The target is copper resistance protein C from Skermanella aerolata. The site is a patch of strands and loops where hydrophobic side chains sit among charged ones, and the design facing it is a helical minibinder of 76 residues.

Target sequence: MRGWIMALGLLAMIGLTGQAEAHAKLREASPAEGIVKSAPAEVIVTFTEALEPKFSKIEVTDSKGQRVDQGTAQAVPGEPARLAVALKPLAAGTYKVTWRVVSVDTHRSEGSYQFTVAP

Starting binder: SMTWKEVGEEIAKKAEEKREKYNLSESEFKELEETMEEFYLDLYEANEGEDEAPEEDFALLQRMLEQKVEVILKRR

The predicted pose of the binder on its target:
Amino acid sequence: MRGWIMALGLLAMIGLTGQAEAHAKLREASPAEGIVKSAPAEVIVTFTEALEPKFSKIEVTDSKGQRVDQGTAQAVPGEPARLAVALKPLAAGTYKVTWRVVSVDTHRSEGSYQFTVAP
Amino acid sequence: SMTWKEVGEEIAKKAEEKREKYNLSESEFKELEETMEEFYLDLYEANEGEDEAPEEDFALLQRMLEQKVEVILKRR
Repeated sequence: MRGWIMALGLLAMIGLTGQAEAHAKLREASPAEGIVKSAPAEVIVTFTEALEPKFSKIEVTDSKGQRVDQGTAQAVPGEPARLAVALKPLAAGTYKVTWRVVSVDTHRSEGSYQFTVAP
Repeated sequence: SMTWKEVGEEIAKKAEEKREKYNLSESEFKELEETMEEFYLDLYEANEGEDEAPEEDFALLQRMLEQKVEVILKRR
């Protein structure tokens, strides 16, 4: 992005929009956003489009910003719109899932959500 | 095997070939170049500064170039 003022305004206003072009959007997540009864062993996210896994990432961090995912997100066989990443054993607490993906039509998108593991 | 410099040069050459073949506009060609530069840099950084590029990464860049051209042409 050129022009730091324009970039700031663009980021603040647009978020996920690449001008109405088809960008991969989060369709479904496991765990879903919100409170979960037990610590999940993995995060699985499903997007609206098929992805390029080599260019796509999922990161999961605890409330202190420490990584709790175990390595690189993996494509789910037979499900090109879905990525999974294993987690370390999780304590009760709130976790942030951040994703940065590339669709097969070459567009990038990113977003995040939180889930909370109940005591 | 190719170095990352050689890969970059080959991808740029292929992008120019697409420009000529499909008569891409200046804005279309700029979009193609910027997209390919981003993917190139992602793979280069993922290889942690090693000079040789994996053949699979070069093949992936070629496939992404073809896909991006297809996307550009579908807008016409």

At the outset, the binder's F39, L43, L60 and M64, on helices 2 and 3, gather around target F55. Nearby, salt bridges reach the target's E52, K54 and R108, and helix 3 runs past target D105 and T106.

Every structure and effect on binding here is a computed prediction, and none is measured. Each round mutates the parent sequence, the best design so far.

Round 1 makes K68R in helix 3. For binding to the target, it is predicted to be beneficial. The lysine simply rests against target T106, while the arginine hydrogen bonds to both its backbone and its side chain. Arginine's broad guanidinium group offers several donors, which plausibly explains the gain. The binder also shifts, bringing its Q67 against target D105 and taking its M64 off target E52. K68R joins the parent sequence.

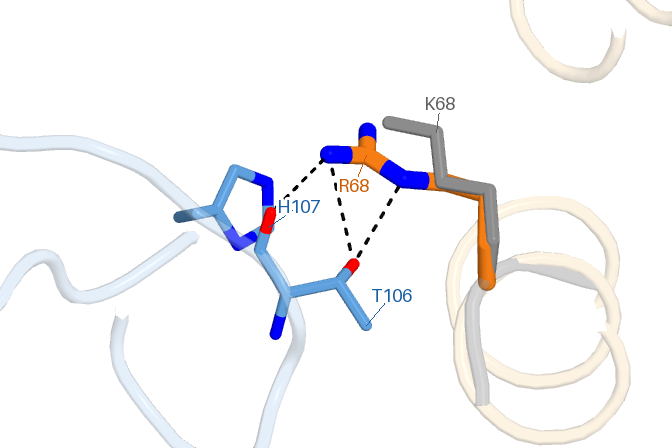
K68R beside target T106 and H107, with the old binder laid onto the new pose; the old side chain is gray, the new one orange and the target's residues blue. These views use one predicted model apiece and draw its polar contacts as dashes; a bond that most other predictions lack is treated as absent in the text.

Round 2 tries K30R in helix 2. Once it is introduced, the binder is expected to hold neither more tightly nor more weakly. This is the same swap as before, but here neither side chain has a steady partner on the target. The parent keeps K30.

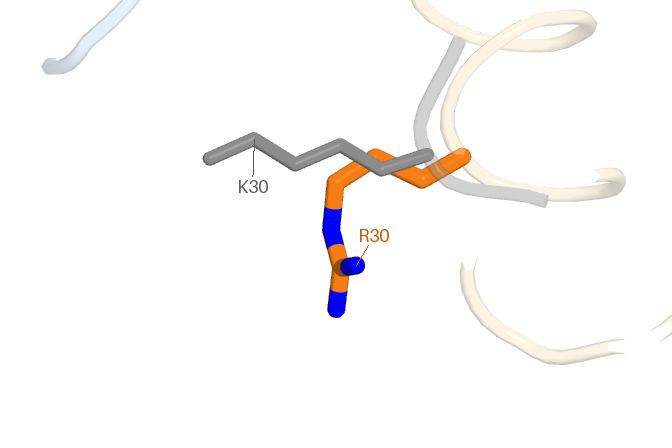
K30R, with no target residue near enough to draw.

Round 3 combines A12Q, E38N, Y40H and Q67Y. The computed verdict is that they greatly weaken binding. In the parent, A12 grazes target M1, E38 forms a salt bridge with target R108, Y40 lies against target W4, and Q67 meets target D105 and T106. The variant cannot be placed reliably on the target, so there are no new contacts to single out a cause. All four are dropped.

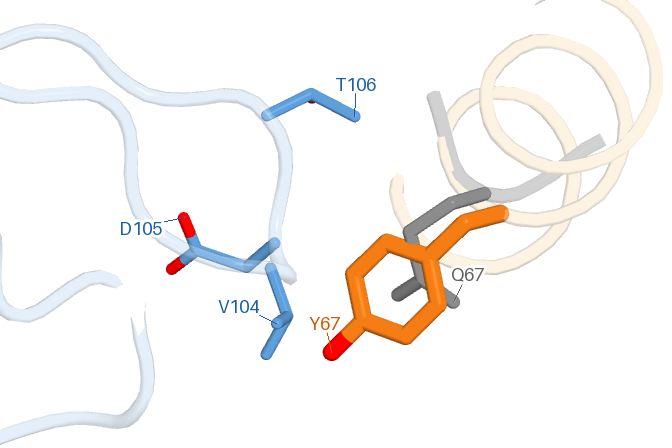
Q67Y with target V104, D105 and T106.

Round 4 pairs K5Y in helix 1 with D57F in helix 3. This variant is predicted to be less able to bind the target. Y5 finds a contact with target I5, and binder M64 returns to target E52. However, F57 only leans on target K54 where the aspartate made a salt bridge, and binder L43 loses touch with that lysine too. The poorer fit around K54 may outweigh the added packing. Neither mutation is kept.

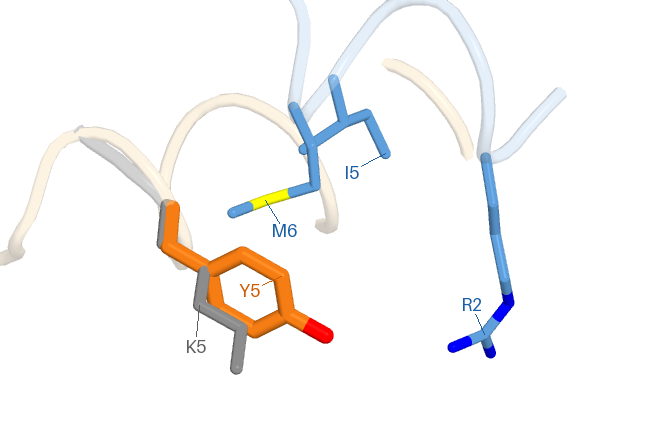
K5Y with target R2, I5 and M6, the old binder laid onto the new pose.

Round 5 makes Q67A and E70K in helix 3, and the prediction marks the pair as affinity-enhancing. Where the glutamine pressed against target D105 and T106, the alanine only brushes target V104 and T106. Binder position 70 has no steady contact before or after. The pose adjusts, bringing binder M64 against target E52. A smaller side chain may let the helix settle more comfortably, though the charge reversal at 70 could also contribute. Both enter the parent sequence.

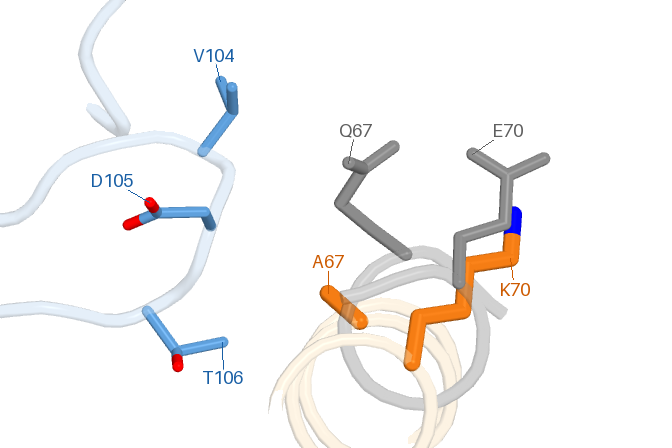
Q67A and E70K with target V104, D105 and T106.

Round 6 puts E50V in a binder loop, and its computed effect on binding is essentially nil. Neither glutamate nor valine steadily engages the target, so there seems to be little to gain or lose. The parent is unchanged.

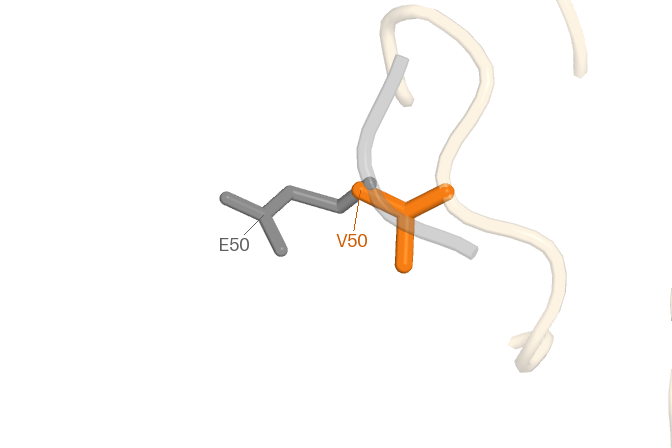
E50V, with no target residue within drawing range.

Round 7 brings D42E, Y44K, D51E and R75Q. For binding to the target, the set is modelled as beneficial. On helix 2, E42 keeps the aspartate's packing against target F55 and its salt bridge with target R108. Binder positions 44 and 51 make no steady contact either way. Q75 gives up the arginine's salt bridge with target E21, and binder M64 leaves target E52 as the pose moves. Glutamate's extra reach may suit R108, but the contacts do not clearly explain the gain. All four are carried forward.

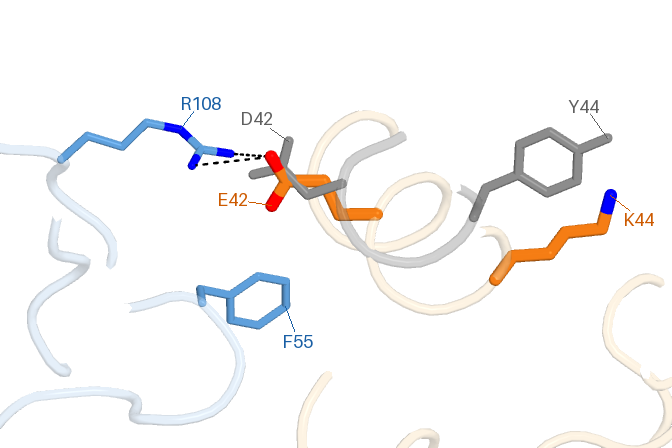
D42E and Y44K with target F55 and R108.

Round 8 tests E38W, E56D, D57Q and M64S. Once they are introduced, the design is predicted to become a far weaker binder. The parent's E38 pairs with target R108, its E56 and D57 with target K54, and its M64 covers target F55 and T106. The mutations remove two negative charges, shorten a third acidic side chain and trade a hydrophobic one for a small polar one. No dependable pose remains, perhaps because so many supports change together. The set is discarded.

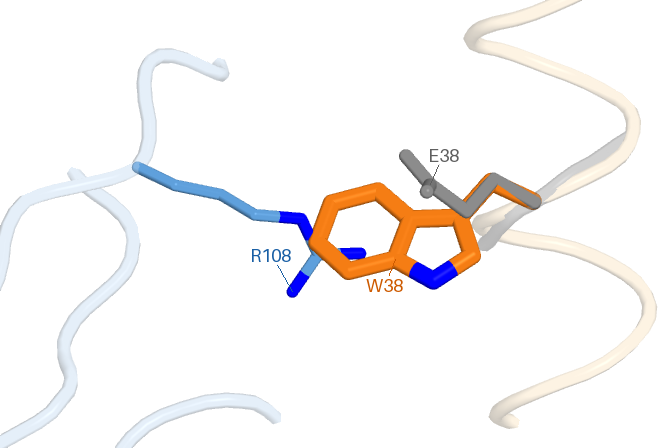
E38W with target R108, the variant laid onto the earlier design's pose.

Round 9 tries K5E in helix 1. The expectation is that it leaves binding about the same. The lysine has no steady contact, and the glutamate only skims target M1. The binder shifts and its V71 comes off target D105, apparently at little net cost. The parent keeps K5.

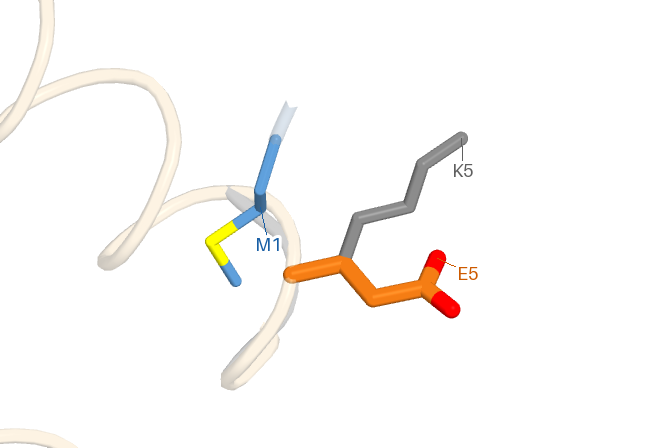
K5E with target M1, the old binder laid onto the new pose.

Round 10 makes A15M, also in helix 1. The variant is predicted to be just as able to bind the target. Methionine reaches target W4, where alanine had no steady contact, which suggests that extra packing outside the main patch need not help. It is not kept.

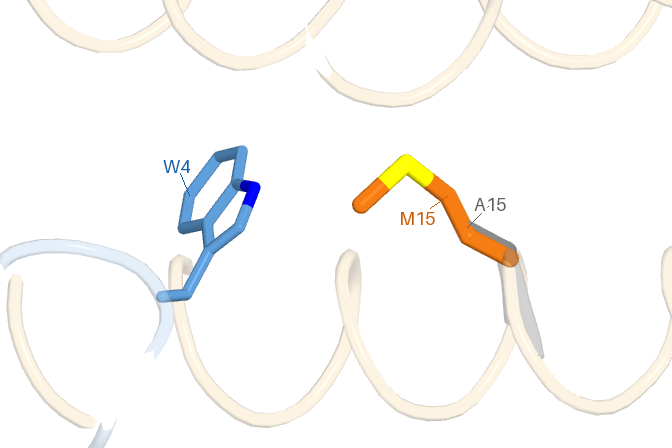
A15M with target W4, the old binder laid onto the new pose.

Round 11 pairs F39H with E42D in helix 2, and the computed call is strongly affinity-reducing. The parent's F39 nestles among target F55, V102, T106 and R108, with E42 alongside, while the variant finds no convincing pose. Earlier parents docked with aspartate at 42, so suspicion falls mainly on the histidine, a smaller and more polar ring in a largely hydrophobic spot. Both mutations are dropped.

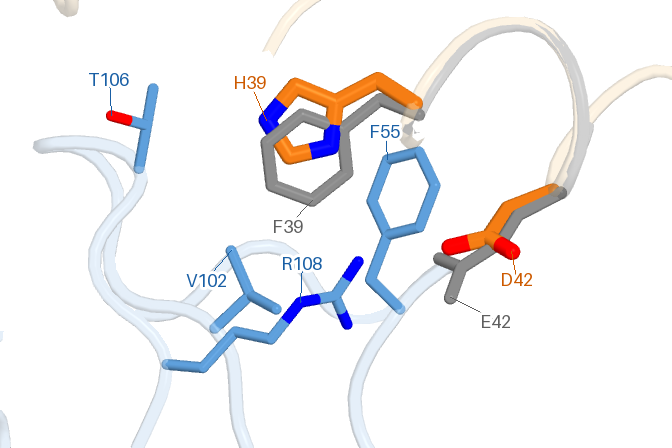
F39H and E42D with target F55, V102, T106 and R108, the variant laid onto the earlier design's pose.

Round 12 combines F39V with R68K, and the predicted effect on binding is highly unfavorable. The variant has no trustworthy placement. Valine is hydrophobic but probably too short to fill the phenylalanine's space between target F55 and R108. The lysine also removes the arginine that hydrogen bonds to target T106, undoing round 1, so both may share the blame. The parent stands.

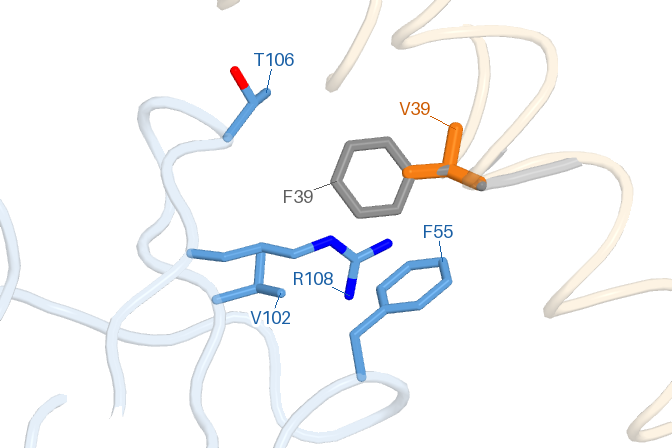
F39V with target F55, V102, T106 and R108, the variant laid onto the earlier design's pose.

Round 13 places M2L in the binder's opening loop. For binding to the target, it is expected to be neutral. Neither side chain holds a steady contact. A shift brings binder A12 and E37 against target W4, but as in round 10, touching that tryptophan yields no evident benefit. The parent keeps M2.

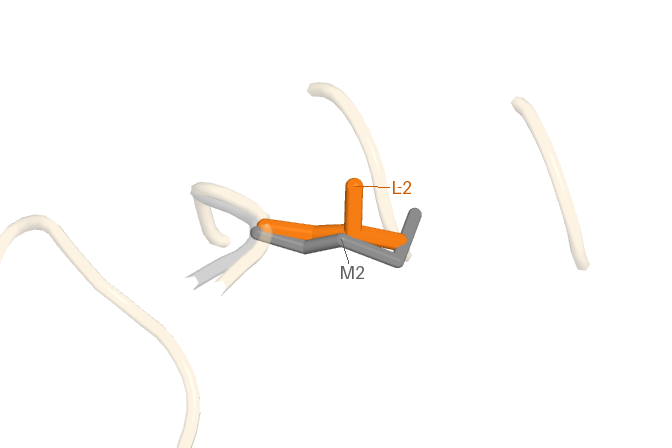
M2L, with the old binder laid onto the new pose and no target residue near enough to draw.

Round 14 takes E38N alone. With it in place, modelled binding is neither tighter nor weaker. The salt bridge from helix 2 to target R108 fades to a glancing touch, so it looks dispensable, possibly because binder E42 still pairs with that arginine. This hints that E38N was not the sole problem in round 3, although the parent has changed since then. E38 stays.

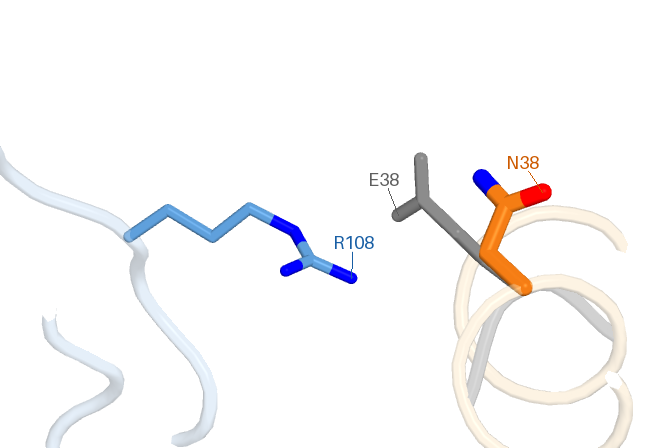
E38N with target R108.

Round 15 brings F39L, E56M, D57M and R68P. The forecast is that they sharply weaken binding. No reliable pose emerges, and several causes are plausible. Leucine lacks the ring that lay against target F55, and the methionines cannot replace the salt bridges to target K54. Proline cannot make the arginine's hydrogen bonds to target T106 and may also distort helix 3. None is kept.

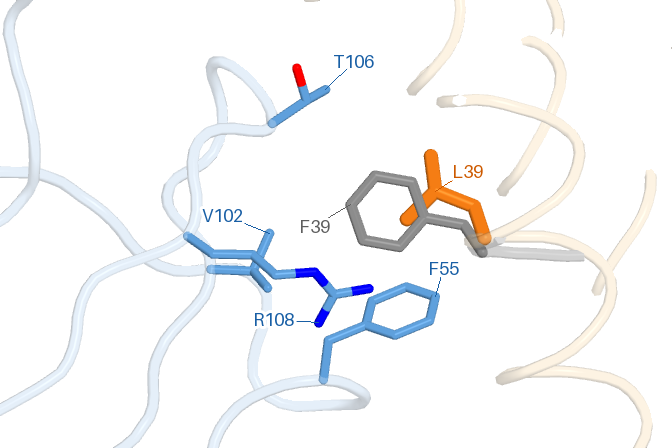
F39L with target F55, V102, T106 and R108, the variant laid onto the earlier design's pose.

Round 16 combines L43N, D57E, L60M and R68K. This variant is predicted to be far less able to bind the target. It docks in a shifted pose, with E57 still bridging to target K54, M60 keeping the leucine's contacts with target K54 and F55, and M64 regaining target E52. But N43 keeps only target F55 and loses K54, binder E56 loses its bridge to that lysine, and K68 scarcely reaches target T106. A looser hold on K54 and the lost hydrogen bonds probably add up. The parent is retained.

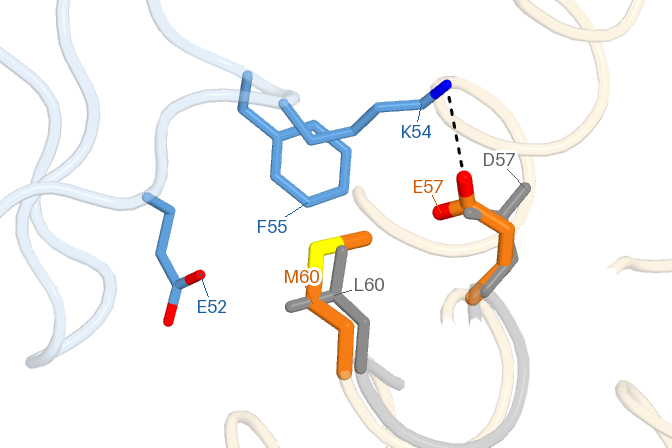
L60M and D57E with target E52, K54 and F55.

The best design is therefore the one from round 7, carrying D42E, Y44K, D51E, Q67A, K68R, E70K and R75Q. Its interface is modelled with confidence, and it is predicted to bind far better than the starting binder.

Final binder: SMTWKEVGEEIAKKAEEKREKYNLSESEFKELEETMEEFYLELKEANEGEEEAPEEDFALLQRMLEARVKVILKQR

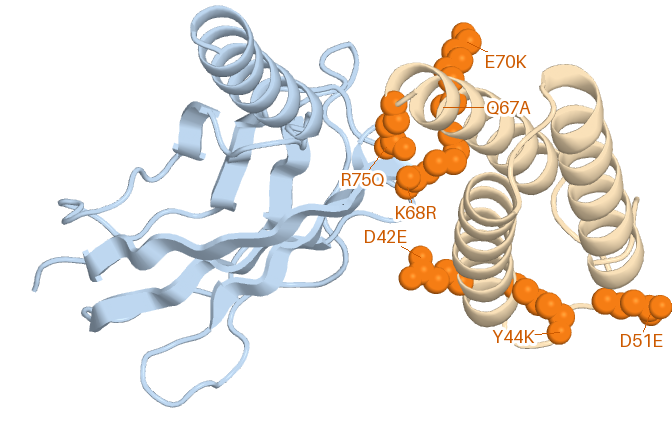
The whole final complex, with the target pale blue, the binder pale orange and the side chains that differ from the start as orange spheres.

Against this target, the predictions favor a hydrophobic cluster around target F55, made of phenylalanine at binder position 39, leucines at 43 and 60, and methionine at 64. They also favor arginine at 68 to hydrogen bond with target T106, the only gain traced to a single mutation. Alanine at 67 and glutamate at 42 belong to improving sets, though neither is tested alone.

Around that cluster, the favored design matches the target's charges. Binder E56 and D57 face target K54, binder R63 faces target E52, and binder E42 and the more replaceable E38 face target R108. Binder V71 extends the packing to target D105 and H107.

The predictions argue against smaller or more polar residues at binder position 39, against giving up R68, and against removing the partners of target K54, with the caveat that each of these losses comes from a combination of mutations. Single changes away from the site, even those that add packing on target W4, bring no predicted gain.